Editing a minibinder against a firefly von Hippel-Lindau domain protein

The target is a von Hippel-Lindau disease tumour suppressor beta domain-containing protein from Lampyrinae, or possibly one domain of it: MDDGERSADDQGNLVRSVDSHHPSYIRVTNLCPEAVDLIWIDYQGRHVKYTKLSNRAFVDVNTFETHPWIAVHSDKKDKVLMNNKFIYMPTRSRPVPNLPADAPLQFLRVSVSITLPVYSLRYRALLEIRSYLTTVSDVDTLDLPAELRNALKVTILDRISLTQNLLQRI

The starting design is an 81-residue minibinder: MEPYLVRIIQPTNPEDTDFDDPNIQYTGLYIELDSEEALEKLRALAEEGKPLKDPDAEDDEDVEVPKVRVETAEEIRARVR

Predicted complex (target, then binder):
Amino acid sequence: MDDGERSADDQGNLVRSVDSHHPSYIRVTNLCPEAVDLIWIDYQGRHVKYTKLSNRAFVDVNTFETHPWIAVHSDKKDKVLMNNKFIYMPTRSRPVPNLPADAPLQFLRVSVSITLPVYSLRYRALLEIRSYLTTVSDVDTLDLPAELRNALKVTILDRISLTQNLLQRI
Amino acid sequence: MEPYLVRIIQPTNPEDTDFDDPNIQYTGLYIELDSEEALEKLRALAEEGKPLKDPDAEDDEDVEVPKVRVETAEEIRARVR
């Protein structure tokens, strides 16, 4: 086996995909200023490049609960965060609640944001602020640097878009 | 003035044409535009669906206009609640 990179958890165990029992539907958005490589960790713990994401690009991924994902700068190879974690572990998708009895089963898609590590404390604060905002224009009332305001606007638009796709009841 | 934020979104599989199907996988990009004129030009290209070709160019490559949806923040909000 070549010397492909591997990851370990806090206990020193190999990080790897385990099974395909529970689907997880995610949307991965790159909020880093530079391009990143989105990487799947396979069943042997190998790092498999899935795609490259430019600044503010996103891709929908259909994955599984036990499948780890990471992201790195495309050029520098430095690790970046996915939803504030260096190793993102998807959770099984939840069905949309309260669908009519004759409606097809639909599942929630979860937003996953790729951010810089220096960004992580500010990003966590922005997520808390986002919970009180309903519109993109509310962001313009905040005294934040433009870079942070645009990142916050993107996260709000992703939330609205995913909610819209799932609120087709009634 | 702050940039006018829009989203370009398209199915990952270009043969998927029903943008309202919740099971379709999408890819996309958030773009800052500096004028409503730029937005209107982008929408016109998206609605036209025609490939962008230079009719006088040497035929080294044809430019295809991908099937995309252009959405503003206001349009996304209007679809929710």

The site combines a strand with a neighbouring helix. The binder's second strand pairs, backbone to backbone, with target Arg56, Phe58 and Asp60. Binder side chains also meet the target helix that carries Asn150, Leu157 and Gln164. All structures and binding outcomes here are computational estimates, and none has been measured.

Each step edits the best design so far, and every edit names a binder residue.

Step 1. Binder Tyr30 lies against target Arg56, Phe58, Val154, Leu157 and Asp158, and hydrogen bonds to Asp158. With Tyr30Ile, which way does predicted binding move?

Result: Sharply downward. The model finds no reliable pose. Isoleucine is hydrophobic, but probably too short to replace the ring, and it has no hydroxyl for Asp158.

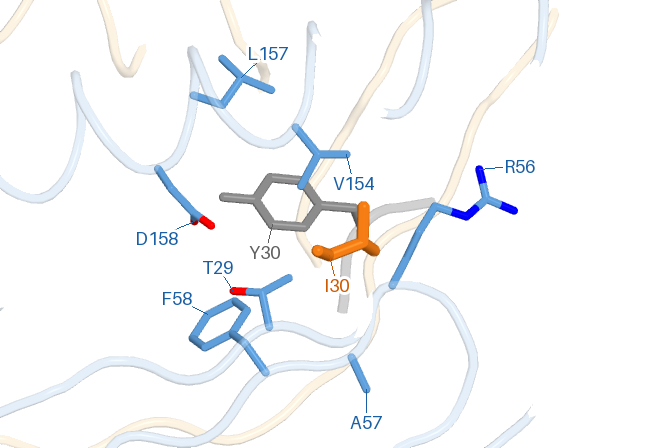
Tyr30Ile overlaid on the earlier pose, with the old side chain gray, the new one orange and target residues, including Phe58 and Asp158, blue. Each close-up shows one of several predicted models, with close polar atoms joined by dashes; only those that persist from model to model count as bonds in the text.

Step 2. Is Tyr30Glu, which replaces the same ring between the target's strand and helix, harmful or helpful?

Result: Harmful, the prediction says, and the pose is uncertain. Glutamate presumably brings an unwelcome negative charge to a largely hydrophobic patch beside target Asp158.

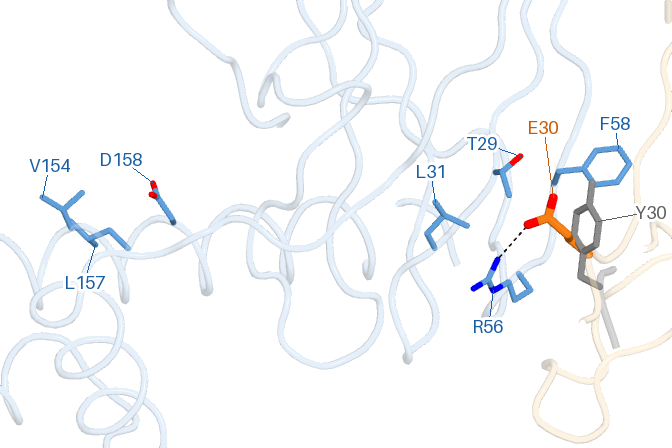
Tyr30Glu near target Phe58, Val154 and Asp158.

Step 3. Binder Val80 rests on target Ile160 and Gln164, further along the helix that Tyr30 touches. True or false: Tyr30Ile + Val80Asp strengthens predicted binding.

Result: False; computed binding is much weaker, with no dependable pose. Tyr30Ile does badly alone, so the effect of Val80Asp is unknown.

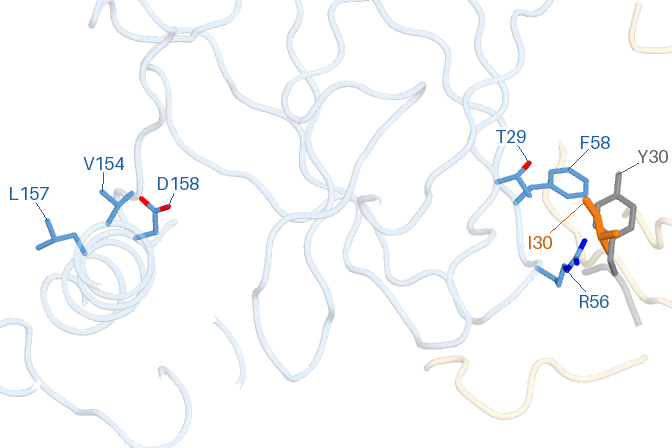
Tyr30Ile near target Arg56, Phe58 and Leu157.

Step 4. Binder Ile24 grazes target Asp60, while binder Glu32 forms a salt bridge with target Arg56 and a hydrogen bond with Asn150. Where does Ile24Met + Glu32Arg take binding?

Result: Far downward, by prediction. The binder cannot be placed confidently. An arginine facing Arg56 plausibly turns attraction into repulsion, though Ile24Met may contribute.

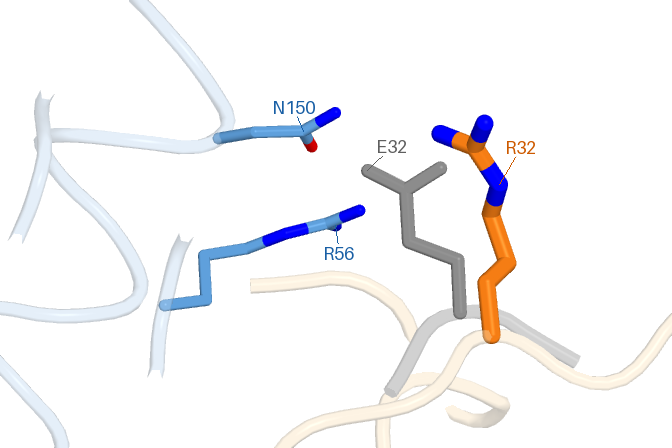
Glu32Arg overlaid on the earlier pose, beside target Arg56 and Asn150.

Step 5. Binder Leu5 touches target Lys153 and Leu157, and binder Arg79 leans on target Gln164. Does Leu5Ile + Arg79His help or hurt?

Result: It hurts predicted binding badly and leaves the pose unresolved. Isoleucine branches closer to the backbone and histidine has less reach, so either might spoil the fit against the helix.

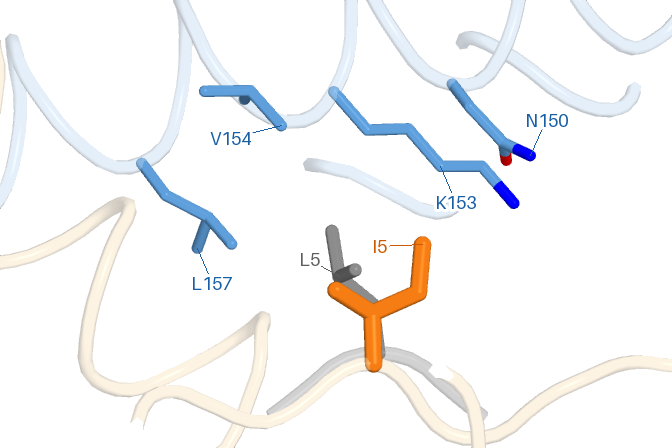
Leu5Ile overlaid on the earlier pose, near target Lys153 and Leu157.

Step 6. Binder Ala57 sits in a loop with no lasting target contact. True or false: Ala57Glu strengthens predicted binding.

Result: True, modelled binding improves, and the edit is kept. The glutamate also has no steady partner on the target, so contacts do not explain the gain.

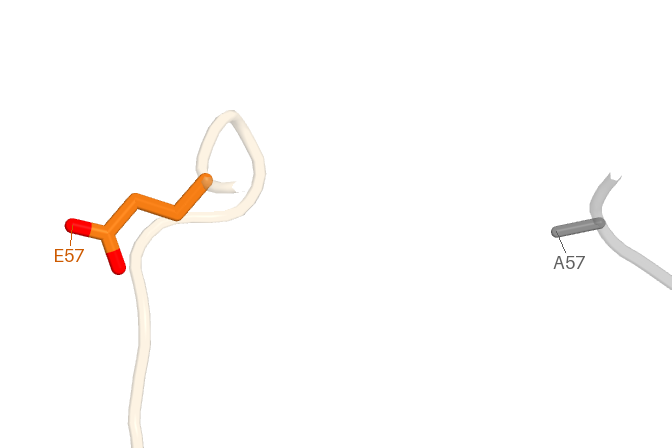
Ala57Glu, with no target residue close enough to draw.

Step 7. Binder Thr27, on the pairing strand, hydrogen bonds to the backbone of target Phe58 and touches Val59. If the best design so far acquires Thr27Lys, which way does binding go?

Result: Upward, the model predicts, and the edit is carried forward. Lysine gives up that hydrogen bond but still lies against Val59. Binder Tyr30 gains a backbone hydrogen bond to target Arg56, while binder Leu5, Leu29 and Arg77 lose some packing. The flexible side chain may let the paired strands settle differently.

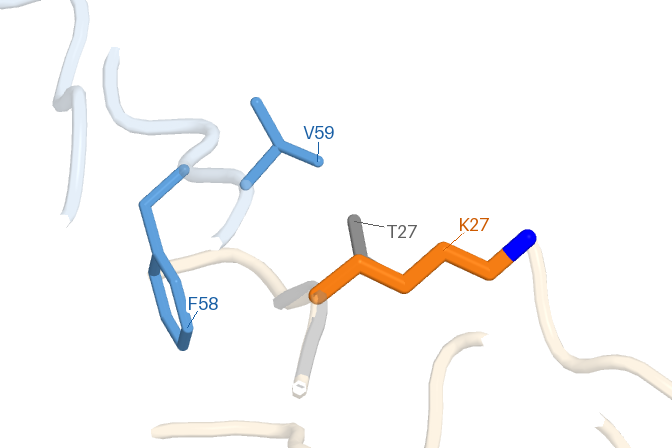
Thr27Lys beside target Phe58 and Val59.

Step 8. Binder Arg7 and Ile9, on the first strand, both press on target Phe58. Arg7 also hydrogen bonds to target Ser161 and sits near the like charge of target Arg27. Is Arg7Met + Ile9Phe harmful or helpful?

Result: Harmful, as computed. Met7 still meets Phe58 but loses the Ser161 bond, and Phe9 only brushes Phe58. These losses seem to outweigh both the relief of repulsion and new contacts elsewhere, though neither edit can be singled out.

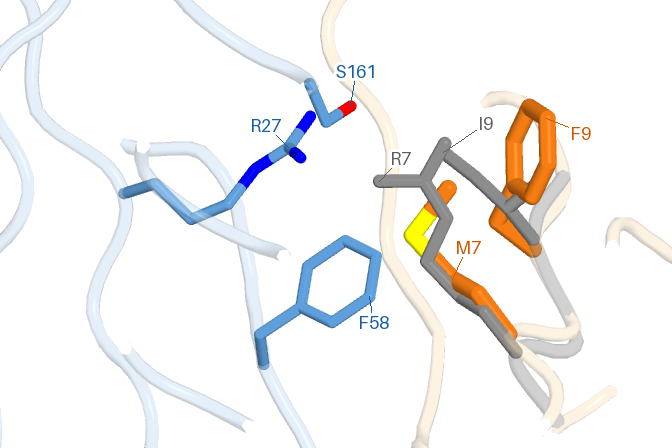
Arg7Met + Ile9Phe with target Arg27, Phe58 and Ser161.

Step 9. Binder Lys27 lies against target Val59. True or false: Lys27Val tightens predicted binding.

Result: False; it is predicted to be far weaker. Valine touches Val59 too, but the hydrogen bond that binder Tyr30 gained in step 7 disappears. Threonine and valine both trail lysine, suggesting that this position prefers length or positive charge to a short, branched side chain.

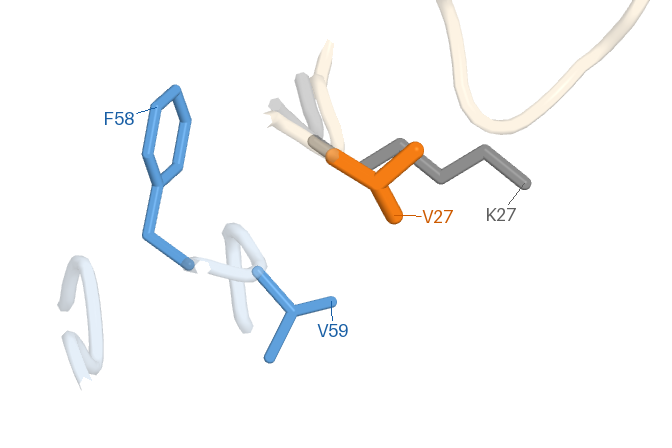
Lys27Val beside target Phe58 and Val59.

Step 10. Binder Leu5 now rests on target Lys153. In which direction does Leu5Phe move binding?

Result: Downward, in the model. The ring reaches target Asn150, Lys153, Val154 and Leu157, while binder Arg77 loses touch with target Ile160. Touching more residues need not mean fitting better, and the extra bulk may disturb the binder's seat on the helix.

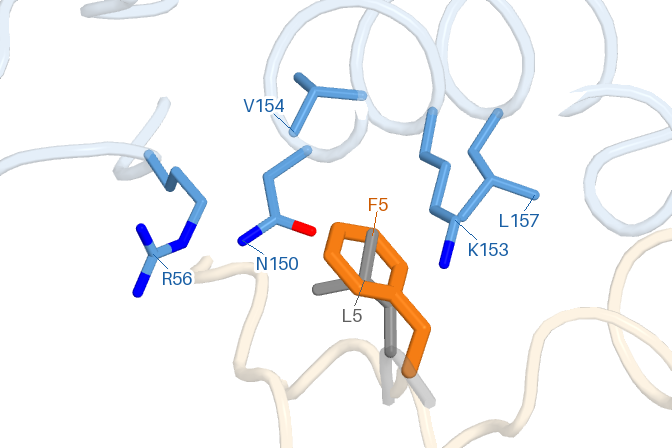
Leu5Phe among target Asn150, Lys153, Val154 and Leu157.

Step 11. Binder Glu2 and Arg7 each sit near a like charge, target Asp140 and Arg27 respectively, and Arg7 also contacts target Phe58 and Ser161. Is Glu2Lys + Arg7Leu helpful or harmful?

Result: Very harmful to predicted binding. The pose shifts, Lys2 finds no stable partner, and Leu7 keeps only Phe58. Hydrogen bonds to target Ser161, Arg56 and Asn150 are lost. As in step 8, arginine's polar tip may be worth its repulsion, but neither step isolates it.

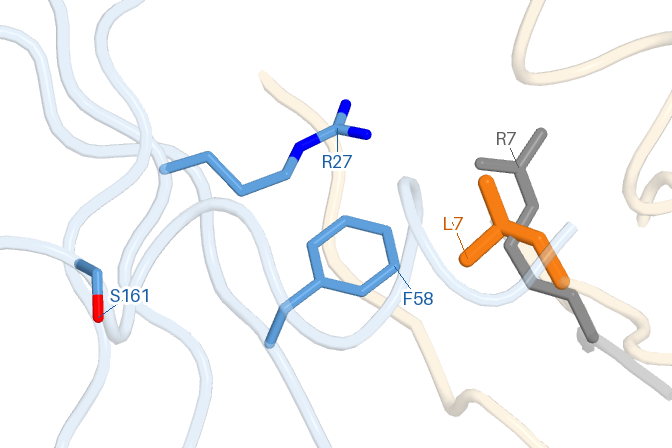
Arg7Leu with target Arg27, Phe58 and Ser161.

Step 12. Binder Tyr30 still spans target Phe58 and the helix around Asp158. True or false: with Ala57Glu + Thr27Lys in place, Tyr30Glu improves predicted binding.

Result: False; computed binding falls steeply. Glu30 keeps the backbone pairing with target Arg56 but loses the ring's packing and the Asp158 bond. The pose shifts, and binder Leu5 and Arg7 let go of target Lys153 and Ser161. Strand pairing alone apparently cannot hold the binder against the helix.

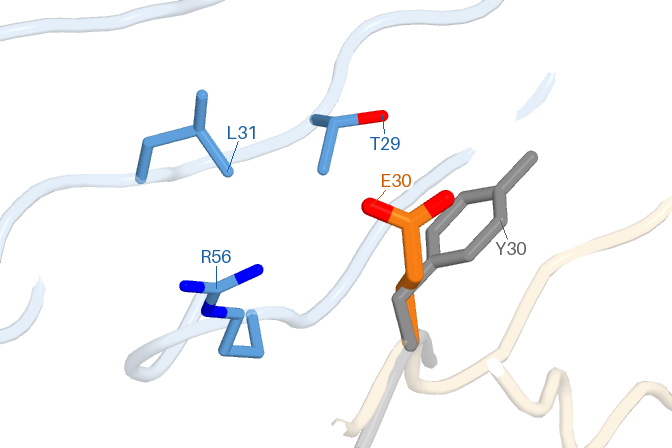
Tyr30Glu near target Thr29, Leu31 and Arg56, with the old binder overlaid on the new pose.

Step 13. Binder Val80, near the chain's end, now only skims target Ile160, Thr163 and Asn165. Which way does Val80Pro push binding?

Result: Downward, by prediction. Proline makes no lasting contact, and binder Arg77 comes off target Ile160. Proline's rigid backbone may unsettle the end of the binder's second helix.

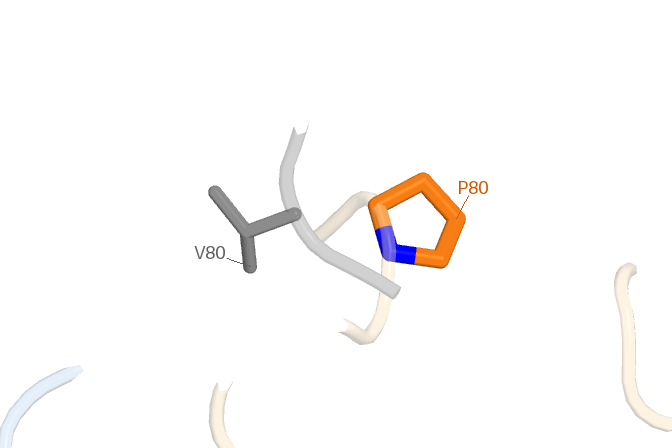
Val80Pro, with no target residue near enough to show.

Step 14. Binder Leu29, on the pairing strand, touches target Ala57, while binder Glu58 is a loop residue without a steady target contact. Does Leu29Lys + Glu58Asp hurt or help?

Result: It helps modelled binding, and both edits are kept. Lys29 stays against target Ala57 and adds a hydrogen bond to target Ser54, although binder Arg77 loses its Ile160 contact. Lysine's hydrocarbon stem and polar tip offer a plausible explanation, but Glu58Asp may share the credit.

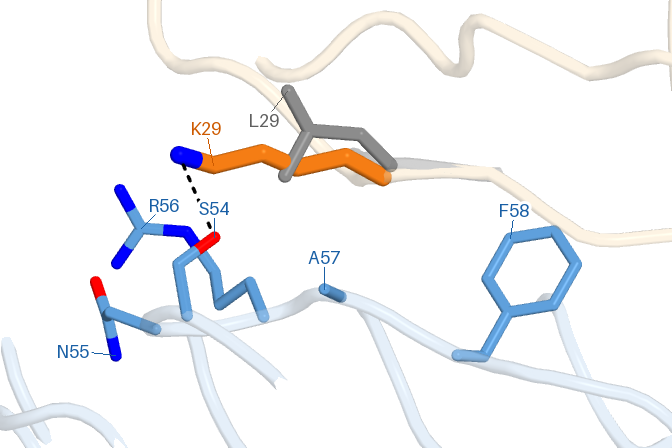
Leu29Lys beside target Ser54, Asn55 and Ala57.

Step 15. Binder Glu61 is another loop residue with no regular partner on the target. True or false: Glu61Asp strengthens predicted binding.

Result: False; predicted binding is essentially unchanged, and the edit is dropped. Aspartate keeps the charge and likewise makes no steady contact, which probably explains the flat response.

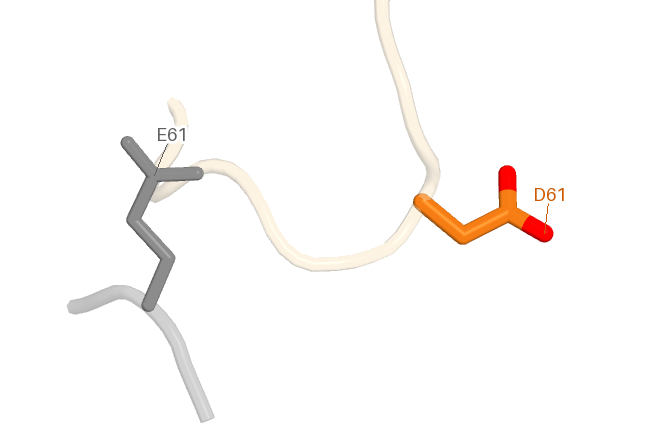
Glu61Asp, with no target residue within drawing range.

Step 16. Binder Glu36, in the first helix, has no sustained contact with the target. Where does Glu36Leu send binding?

Result: Downward, according to the model. Leucine makes no steady contact either, so the interface offers no explanation.

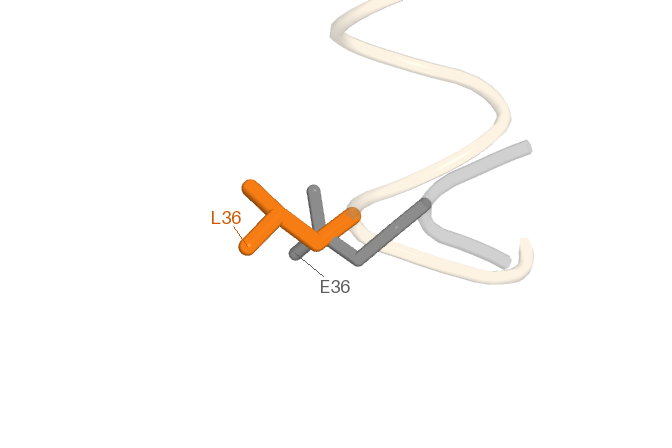
Glu36Leu, with no target residue close enough to appear.

The best design overall comes from step 14 and carries Thr27Lys + Leu29Lys + Ala57Glu + Glu58Asp. It is predicted to bind far better than the start, with a confidently modelled interface.

Its sequence is: MEPYLVRIIQPTNPEDTDFDDPNIQYKGKYIELDSEEALEKLRALAEEGKPLKDPDEDDDEDVEVPKVRVETAEEIRARVR

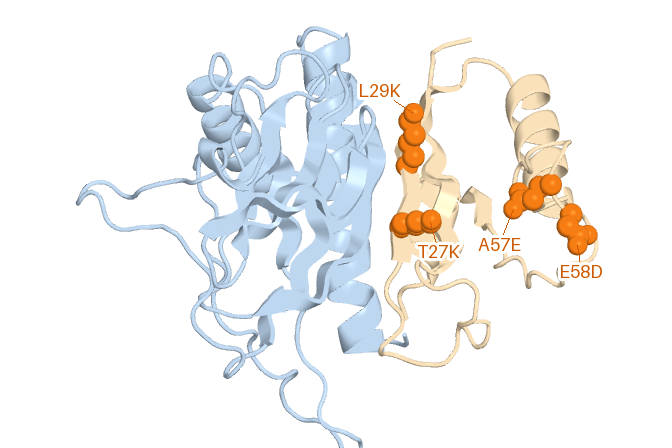
The final complex, with the target pale blue, the binder pale orange and side chains that differ from the start as orange spheres.

The predictions favor a binder strand paired along target Arg56 to Asp60, with tyrosine at binder position 30 reaching across Phe58 to Val154, Leu157 and Asp158. They favor lysine at binder position 27, over target Val59. Lysine also appears to suit position 29, where it touches target Ala57 and bonds to Ser54, and glutamate helps at binder position 57 for reasons the contacts leave open.

Around that core, the preferred binder keeps Leu5 against target Lys153, Arg7 and Ile9 on target Phe58, and Val80 by target Ile160. Binder Arg7 and Glu32 supply hydrogen bonds to target Ser161 and Asn150, though Glu32's original salt bridge is absent from the final model. The evidence for positions 7, 9, 29 and 32 comes only from paired edits.

The predictions argue against isoleucine or glutamate at binder position 30, valine at 27, phenylalanine at 5, proline at 80 and leucine at 36. More tentatively, they discourage placing a positive charge opposite target Arg56, or giving up the Ser161 hydrogen bond to remove a nearby like charge.